# Editing an antibody against an MmcQ/YjbR protein

The surface this antibody Fv covers is mostly loop, bordered by strands and a short helical turn, with several aromatic side chains and an arginine. It belongs to an MmcQ/YjbR family DNA-binding protein from Pikeienuella.

Target sequence: MTRGELDAICAALPGAHNVIQWGGASVWKVGGEKGKVFAIHSDWGGEGVVLKPTEMTREIWRDAPGVGLAPYLGRAGWIRIEAGAMAPDDLRALIEASHAINAAKLTKAKRREIGL

Starting design: VH: QVQLVQSGAEVKKPGSSVKVSCKASGGSGSFGGISWVRQAPGQGLEWMGWIAIIIDYTNYAQKFQGRVIITADESSNTAYMELNSLKSEDTAVYYCAKGDQESYYDRDASYDFIFGIWGQGTMVTVSS VL: DIVLTQTPLSLPVSLGDQASISCRSSQSLLDSKGNNLLHWYLQKPGQSPKLLIYKASNRASGVPDRFSGSGSGTDFTLKISRVEAEDLGVYFCSQDLPNSPLTFGAGTKLELK

Modelled complex:
Amino acid sequence: MTRGELDAICAALPGAHNVIQWGGASVWKVGGEKGKVFAIHSDWGGEGVVLKPTEMTREIWRDAPGVGLAPYLGRAGWIRIEAGAMAPDDLRALIEASHAINAAKLTKAKRREIGL
Amino acid sequence: QVQLVQSGAEVKKPGSSVKVSCKASGGSGSFGGISWVRQAPGQGLEWMGWIAIIIDYTNYAQKFQGRVIITADESSNTAYMELNSLKSEDTAVYYCAKGDQESYYDRDASYDFIFGIWGQGTMVTVSS
Amino acid sequence: DIVLTQTPLSLPVSLGDQASISCRSSQSLLDSKGNNLLHWYLQKPGQSPKLLIYKASNRASGVPDRFSGSGSGTDFTLKISRVEAEDLGVYFCSQDLPNSPLTFGAGTKLELK
Repeated sequence: MTRGELDAICAALPGAHNVIQWGGASVWKVGGEKGKVFAIHSDWGGEGVVLKPTEMTREIWRDAPGVGLAPYLGRAGWIRIEAGAMAPDDLRALIEASHAINAAKLTKAKRREIGL
Repeated sequence: QVQLVQSGAEVKKPGSSVKVSCKASGGSGSFGGISWVRQAPGQGLEWMGWIAIIIDYTNYAQKFQGRVIITADESSNTAYMELNSLKSEDTAVYYCAKGDQESYYDRDASYDFIFGIWGQGTMVTVSS
Repeated sequence: DIVLTQTPLSLPVSLGDQASISCRSSQSLLDSKGNNLLHWYLQKPGQSPKLLIYKASNRASGVPDRFSGSGSGTDFTLKISRVEAEDLGVYFCSQDLPNSPLTFGAGTKLELK
């Protein structure tokens, strides 16, 4: 999956907002500029995507090559997926799940505002 | 590399609150998690809690749950520790500290609580 | 909570001596990957703590090779092969086992006789 394809997936999700922060990382938030992060594309420890999995998903992918604890965010349960380490359909599903997990942290008013 | 700069010393009365700032600058890891650790005069180190700034995730030591509020302003790379209902035993130097993932990385282990980078400390004195 | 017991609490030395500091944990600090989640810090007078050793035996960046860490499970040792003046201060062990709060040992003061 190309970076452009990854950005297109994130941009299509309800309430998605992109900023460049933290030394050039592409940060995707749900709920606007002050929303909740759901995906980060960066070269922290190599080019890849950082996202929040469900506990079940984390267990499924725990020992997969190119999947590991996210730098700086591992204690919060975030993972990093190296570029090319995951089939596009699987990565899309994980991005969508991360978006849902983090959208649930928004207020009820904010979720209604972005159509969730 | 990453540097942590804290706000200045404070003198407080019992029952009041204090809010200490910790600004991270330099390096790609400046957004990483910030822990707060305190040290009473002549005493050891005590971990208070942690925030992962970019995702606004907090975790507190049980001793401080309900009295400490750790927040962040991601636009300024600044974490804050607010301690409420101050008592004389809260007199301490308060440090912010973080992992140094630029120097240490392991996909199977967290470096968030391996404190390679420390702020200079903020003395908080609680006296009547 | 996991208790870390450091011995001795005070360690008088002469410059050039070998020094040895113990940290004992109330429970095993091995994780499921075989890492020992025990770390060592030095706090010099008037300074912030500085990381010396992580995961029991790995020297942090810039730490001289006269510092070494060893041990596994519950018993850990920090050794200084030849004490120099800049090594004086208080040494703390810490643990960060995931299912428990982070804790520190009470410290060992390395001081001149």

H: and L: mark the antibody's heavy and light chains, each numbered sequentially; unprefixed residues belong to the target. All structures and binding effects here come from computational prediction, not measurement. Each variant is built on and compared with the current lead, initially the starting design.

## 1. Three polar replacements

H:Ile54 rests against Trp22, Ile40 and Leu73, H:Asp112 lies on Tyr72, and H:Asp108 has no steady partner. What does H:I54T/H:D108T/H:D112S do?

Result: The calculation strongly disfavors it. The antibody shifts, H:Thr54 only grazes Val37, and H:Ser112 and H:Gln101 largely leave Tyr72. H:Thr108 reaches Gly45, but that probably cannot repay the lost hydrophobic packing.

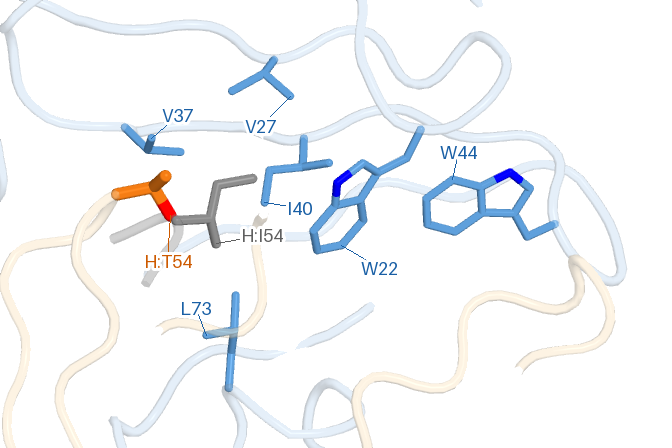
H:I54T near Trp22, Ile40 and Leu73, with the old side chain gray, the new one orange and target residues blue. Only one of the repeated predictions is pictured each time, with dashes for its possible hydrogen bonds; only those that persist from model to model count as bonds in the text.

## 2. Moving an aromatic ring

H:Phe31 touches Trp22, Trp44 and Tyr72, while H:Gly29 is free. H:Arg107 forms a salt bridge with Glu82, close to the like-charged Arg80. How does H:G29A/H:F31N/H:R107Y fare?

Result: It is expected to be a weaker binder. H:Asn31 keeps only Trp22, and neither H:Ala29 nor H:Tyr107 finds a partner. Losing the aromatic packing, the salt bridge or both could be responsible.

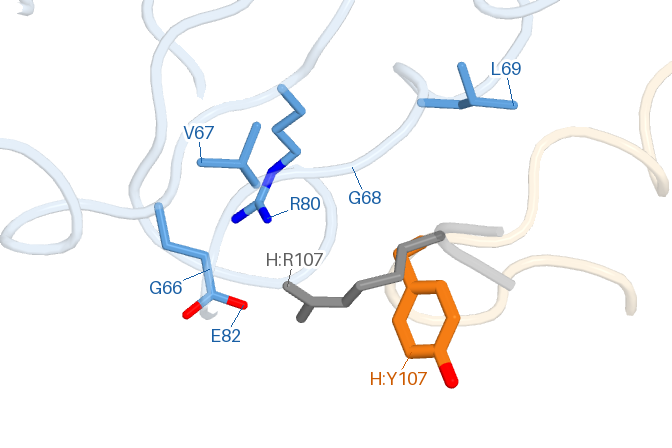
H:R107Y beside Arg80 and Glu82.

## 3. Changing charges

H:Tyr57 covers Ala76, H:Asp112 meets Tyr72, and the backbone of L:Asp96 hydrogen-bonds to Arg75. What follows from H:Y57R/H:D112L/L:D96N?

Result: A much weaker binder is expected. The complex cannot be placed reliably, so its contacts offer no explanation. All three edits make the antibody more positive, which may suit the area around Arg75 poorly.

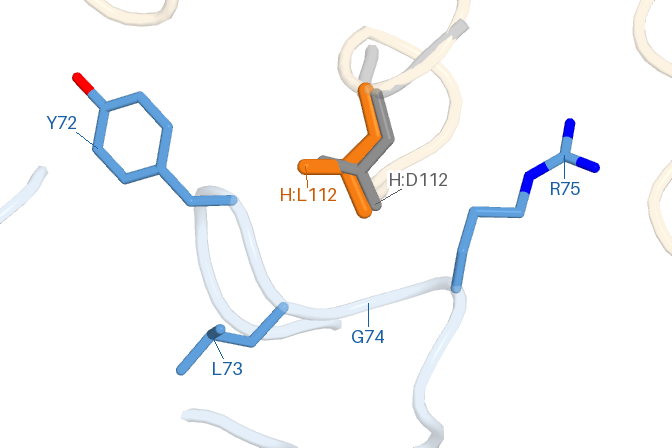
H:D112L near Tyr72 and Arg75, with the variant overlaid on the earlier design's pose.

## 4. Arginine in CDR-H3

H:Tyr105 only brushes Pro71. Does H:Y105R make a difference?

Result: The calculation favors it, and it becomes the current lead. H:Arg105 has no steady target contact, so direct interactions do not explain the gain; a change in loop conformation is one possibility.

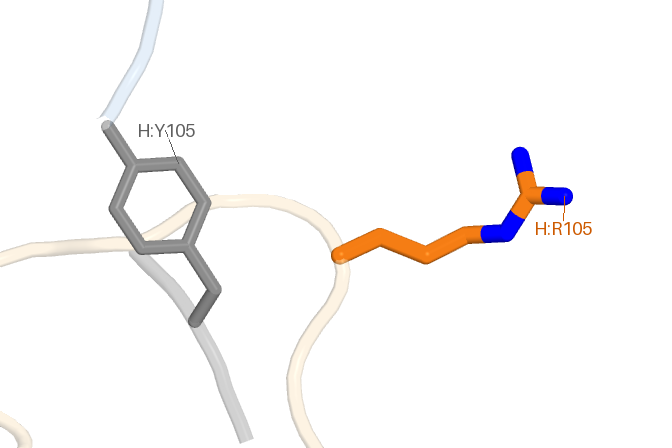
H:Y105R, with the old binder overlaid on the new pose and no target residue near enough to draw.

## 5. An amide and an isomer

H:Gly33 barely reaches Tyr72, and H:Ile55 sits against Val37, Leu73 and Trp78. How does H:G33Q/H:I55L compare?

Result: It is expected to be a stronger binder, and both edits carry forward. H:Gln33 now lies against Tyr72, while H:Leu55 keeps the same hydrophobic neighbors. Either added coverage or a better-fitting side chain could account for the gain.

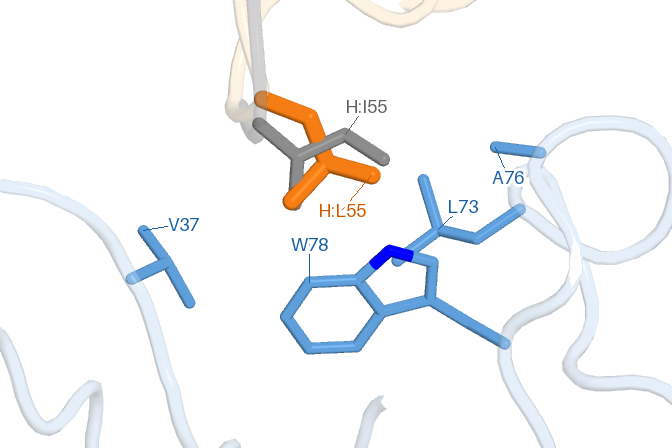
H:I55L among Val37, Leu73 and Trp78.

## 6. Serine in CDR-H3

In the current lead, H:Arg107 leans on Trp44. What happens with H:R107S?

Result: This single edit is strongly disfavored by the calculation. H:Ser107 leaves Trp44 and only skims Pro71. The likely cost is giving up packing on the tryptophan with nothing to replace it.

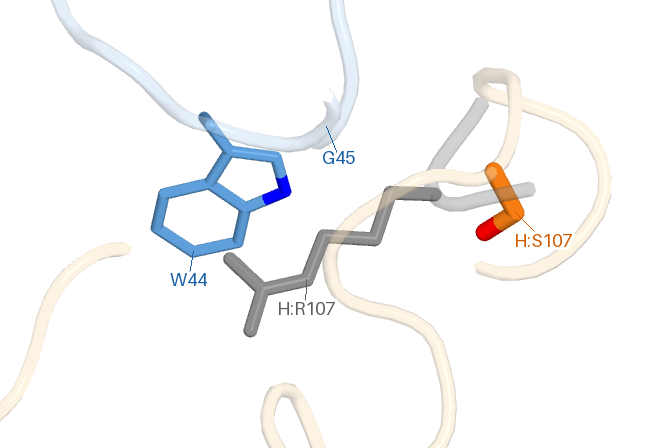
H:R107S near Trp44 and Gly45.

## 7. Nonpolar residues in two loops

H:Gly32 grazes Trp22, H:Tyr104 has no stable contact, and H:Arg107 still rests on Trp44. What about H:G32L/H:Y104P/H:R107A?

Result: The calculation favors this variant, making it the current lead. H:Leu32 contacts Trp22, Trp44 and Tyr72, and H:Ala107 settles on Pro71 and Tyr72. H:Pro104 meets Trp44 and forms a backbone hydrogen bond with Gly45. H:Ile54 trades Val27 for Trp44, while H:Ser30 and H:Gln101 lose contacts.

Unlike in variant 6, other residues take over Trp44, which may be why the arginine can go. No single edit can be credited.

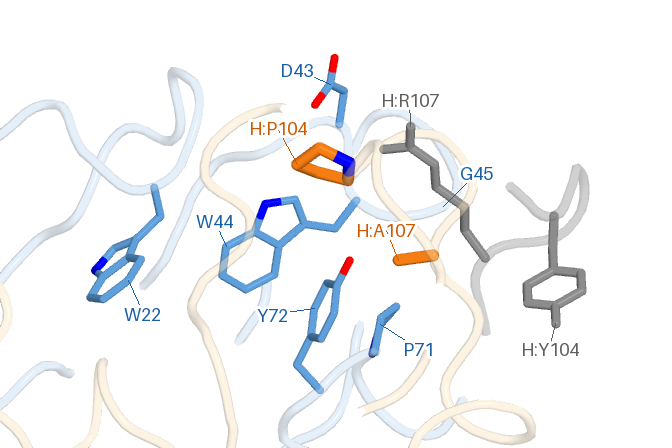
H:R107A and H:Y104P near Trp44, Gly45, Pro71 and Tyr72.

## 8. Edits across both chains

H:Leu32 touches Trp22, Trp44 and Tyr72, H:Ala109 touches Leu69, and L:Ser32 has no partner. Where does H:L32Q/H:A109P/L:S32H land?

Result: A stronger binder is expected, and all three edits join the current lead. H:Pro109 spans Leu69, Ala70 and Pro71. H:Gln32 keeps Trp22 and Tyr72 but, like H:Pro104, lets go of Trp44; L:His32 makes no steady contact. Proline may help by stiffening the loop against this nonpolar stretch, though its effect is not isolated.

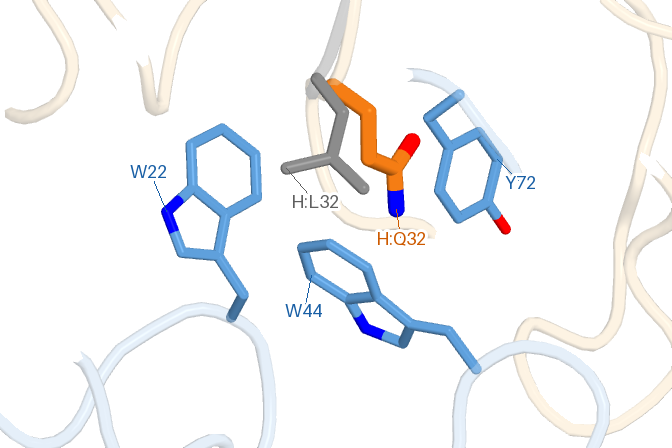
H:L32Q beside Trp22, Trp44 and Tyr72.

## 9. A larger side chain in CDR-H2

H:Ala52 is just within reach of Leu73. What does H:A52L bring?

Result: The calculation disfavors it by a wide margin. H:Leu52 packs against Tyr72 and Leu73, and H:Gln32 and H:Pro104 gain contacts. However, H:Ile54 loses Trp44 and Leu73, and H:Trp50 loses Ala76. The extra bulk seems to displace well-seated neighbors.

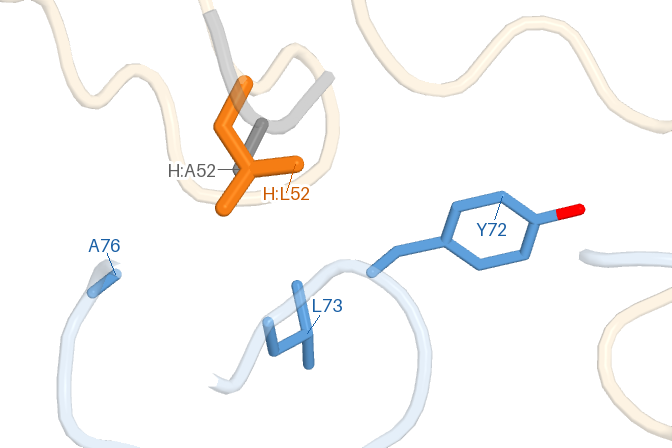
H:A52L near Tyr72, Leu73 and Ala76.

## 10. Isoleucine and lysine

H:Phe31 now only brushes Trp22, while H:Pro109 lies along Leu69 to Pro71. How does H:F31I/H:P109K do?

Result: It is expected to be a far weaker binder. Neither new residue holds a contact. H:Pro104 regains Trp44, but H:Ala107 leaves Tyr72, and backbone bonds from H:Pro104 to Gly45 and H:Arg105 to Gly46 disappear. This suggests that the proline at H:109 supports the wider loop.

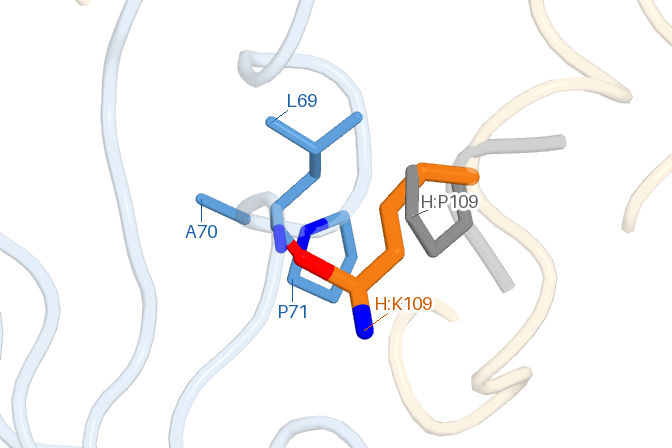
H:P109K beside Leu69, Ala70 and Pro71.

## 11. A ring in CDR-L3

L:Leu97 hydrogen-bonds to Arg75 through its backbone. Does L:L97F matter?

Result: The calculation sees essentially no change, and the current lead stays. L:Phe97 keeps the bond, although L:Pro98 loses its own to Arg75. A backbone contact plausibly depends little on which side chain is attached.

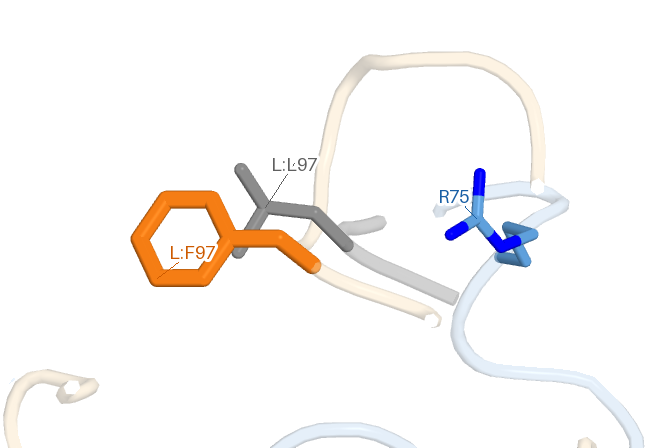
L:L97F next to Arg75.

## 12. Leucine and glutamate

H:Pro109 covers Leu69 to Pro71, and L:Leu97 bonds to Arg75. What comes of H:P109L/L:L97E?

Result: The variant is heavily disfavored by the calculation. L:Glu97 retains the backbone bond, but the pose shifts and H:Leu109 comes away from the target. H:Ile54 loses Trp44, and CDR-H3 loses its bonds to Gly45. Hydrophobicity alone apparently cannot replace the proline.

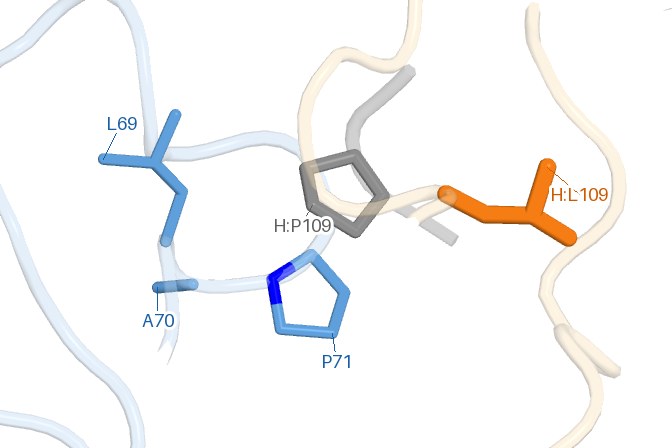
H:P109L beside Leu69, Ala70 and Pro71.

## 13. One edit in each heavy loop

H:Gln32 touches Trp22 and Tyr72; H:Ile54 touches Trp22, Ile40, Trp44 and Leu73; H:Phe113 rests on Arg75. How is H:Q32S/H:I54L/H:F113Y received?

Result: It is expected to be a much weaker binder. H:Tyr113 stays on Arg75, but H:Ser32 loses both partners and H:Leu54 keeps only the tryptophans. Serine is probably too short, and leucine may branch in the wrong place.

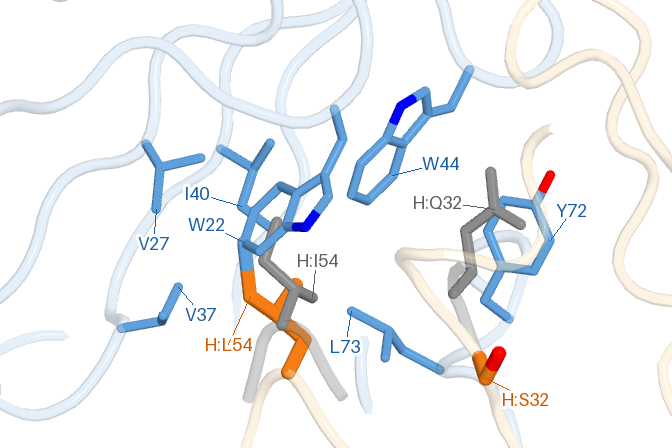
H:I54L and H:Q32S among Trp22, Ile40, Trp44, Tyr72 and Leu73.

## 14. Around Arg75

H:Phe113 lies against Arg75, which also bonds to the backbones of L:Leu97 and L:Pro98. What does H:F113L/L:L97M/L:P98V change?

Result: The calculation disfavors it. H:Leu113 still contacts Arg75 and H:Pro104 regains Trp44, but L:Met97, L:Val98 and L:Ser100 all lose their hydrogen bonds to the arginine. Since other replacements at L:97 keep that bond, removing the proline may be what reshapes the loop.

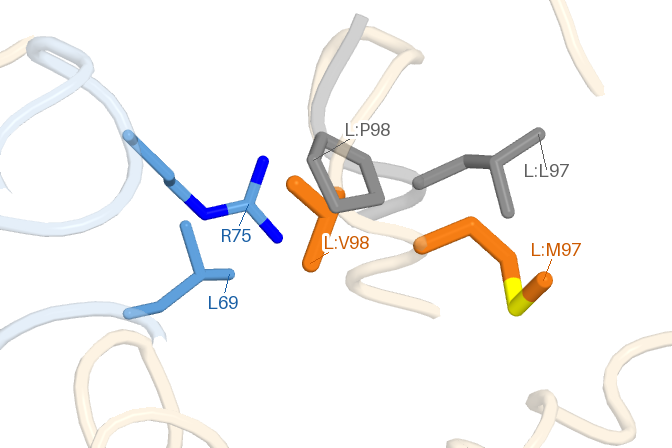
L:P98V and L:L97M near Leu69 and Arg75.

## 15. Both CDR3 loops

H:Pro109 sits along Leu69 to Pro71, L:Leu97 bonds to Arg75, and L:Leu102 grazes that arginine. How does H:P109L/L:L97S/L:L102F compare?

Result: A far weaker binder is expected. Both edited light-chain positions keep their contacts, while H:Leu109 has no steady partner. The Gly45 and Gly46 bonds weaken or break and H:Ile54 leaves Trp44, despite new packing by H:Gln33, H:Pro104 and H:Ser110. Losing the proline is again the likeliest cause.

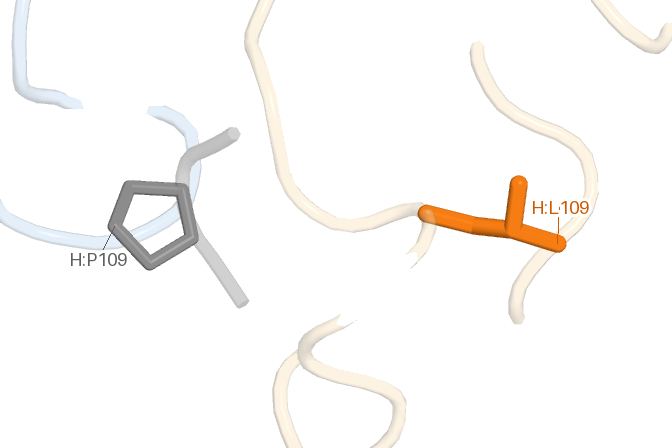
H:P109L, with the old binder overlaid on the new pose and no target residue near enough to draw.

## 16. Across the heavy chain

H:Ser30 touches Trp22, H:Leu55 meets Val37, Leu73 and Trp78, and the H:Arg105 backbone bonds to Gly45 and Gly46. What is the effect of H:S30E/H:L55V/H:R105N?

Result: It is disfavored by the calculation. H:Glu30 adds hydrogen bonds to the backbone of Trp22 and Gly23, and H:Val55 keeps the same neighbors, but H:Asn105 detaches. Lost backbone pairing, or a looser fit from the smaller valine, may outweigh the new bonds.

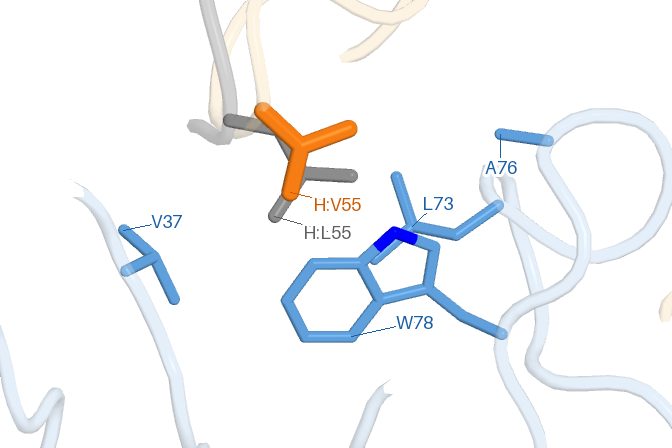
H:L55V among Val37, Leu73 and Trp78.

## 17. Reshaping nonpolar contacts

H:Ile54 touches Trp22, Ile40, Trp44 and Leu73; H:Leu55 touches Val37, Leu73 and Trp78; H:Ala107 rests on Pro71 and Tyr72. How does H:I54L/H:L55V/H:A107Y fare?

Result: It is expected to be a weaker binder. H:Val55 and H:Tyr107 keep their partners, but H:Leu54 reaches only Trp22 and Val37. H:Pro109 loses Ala70 and Pro71, and H:Arg105 loses Gly46. New salt bridges, H:Asp56 to Lys36 and L:Asp96 to Arg75, apparently cannot offset the disturbed packing.

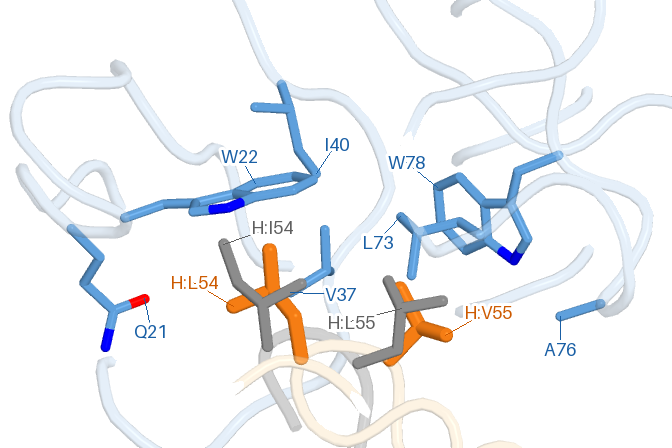
H:I54L and H:L55V near Trp22, Val37, Ile40, Leu73 and Trp78.

## What this target wants

The best design is variant 8, which carries H:G32Q/H:G33Q/H:I55L/H:Y104P/H:Y105R/H:R107A/H:A109P/L:S32H. Its interface is confidently modelled, and it is expected to be a far stronger binder than the starting design.

Final design: VH: QVQLVQSGAEVKKPGSSVKVSCKASGGSGSFQQISWVRQAPGQGLEWMGWIAIILDYTNYAQKFQGRVIITADESSNTAYMELNSLKSEDTAVYYCAKGDQESPRDADPSYDFIFGIWGQGTMVTVSS VL: DIVLTQTPLSLPVSLGDQASISCRSSQSLLDHKGNNLLHWYLQKPGQSPKLLIYKASNRASGVPDRFSGSGSGTDFTLKISRVEAEDLGVYFCSQDLPNSPLTFGAGTKLELK

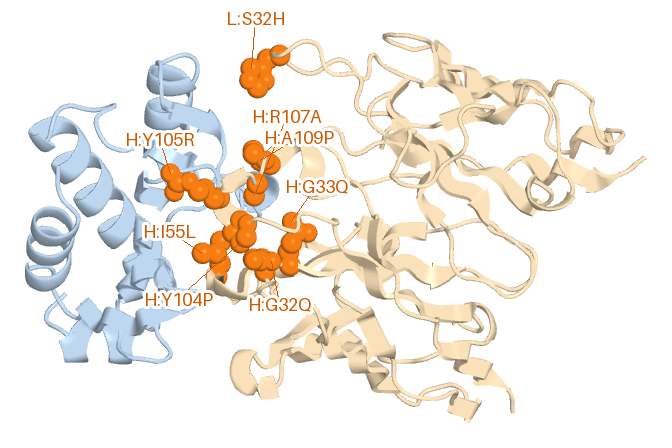
The whole final complex, with the target pale blue, the binder pale orange and side chains that differ from the start as orange spheres.

On the hydrophobic patch around Trp22, Ile40, Trp44 and Leu73, the predictions favor isoleucine at H:54, with leucine at H:55 extending to Val37 and Trp78. They prefer a small residue at H:52 and one long enough at H:32, such as glutamine, to reach both Trp22 and Tyr72.

In CDR-H3, they favor proline at H:109 along Leu69 to Pro71, alanine at H:107 against Pro71 and Tyr72, and H:Asp112 bonding to the Tyr72 backbone. H:Pro104 and H:Arg105 pair with Gly45 and Gly46 through their backbones. Arg75 is held between the rings of H:Trp50 and H:Phe113 and the CDR-L3 backbone, where L:97 tolerates phenylalanine.

The predictions argue against crowding H:52, changing H:Ile54, replacing the prolines at H:109 and L:98, or uncovering Trp44 without compensation. Many of these preferences rest on combined edits, but they share a pattern: extra contacts seldom pay when they unseat existing packing or backbone bonds.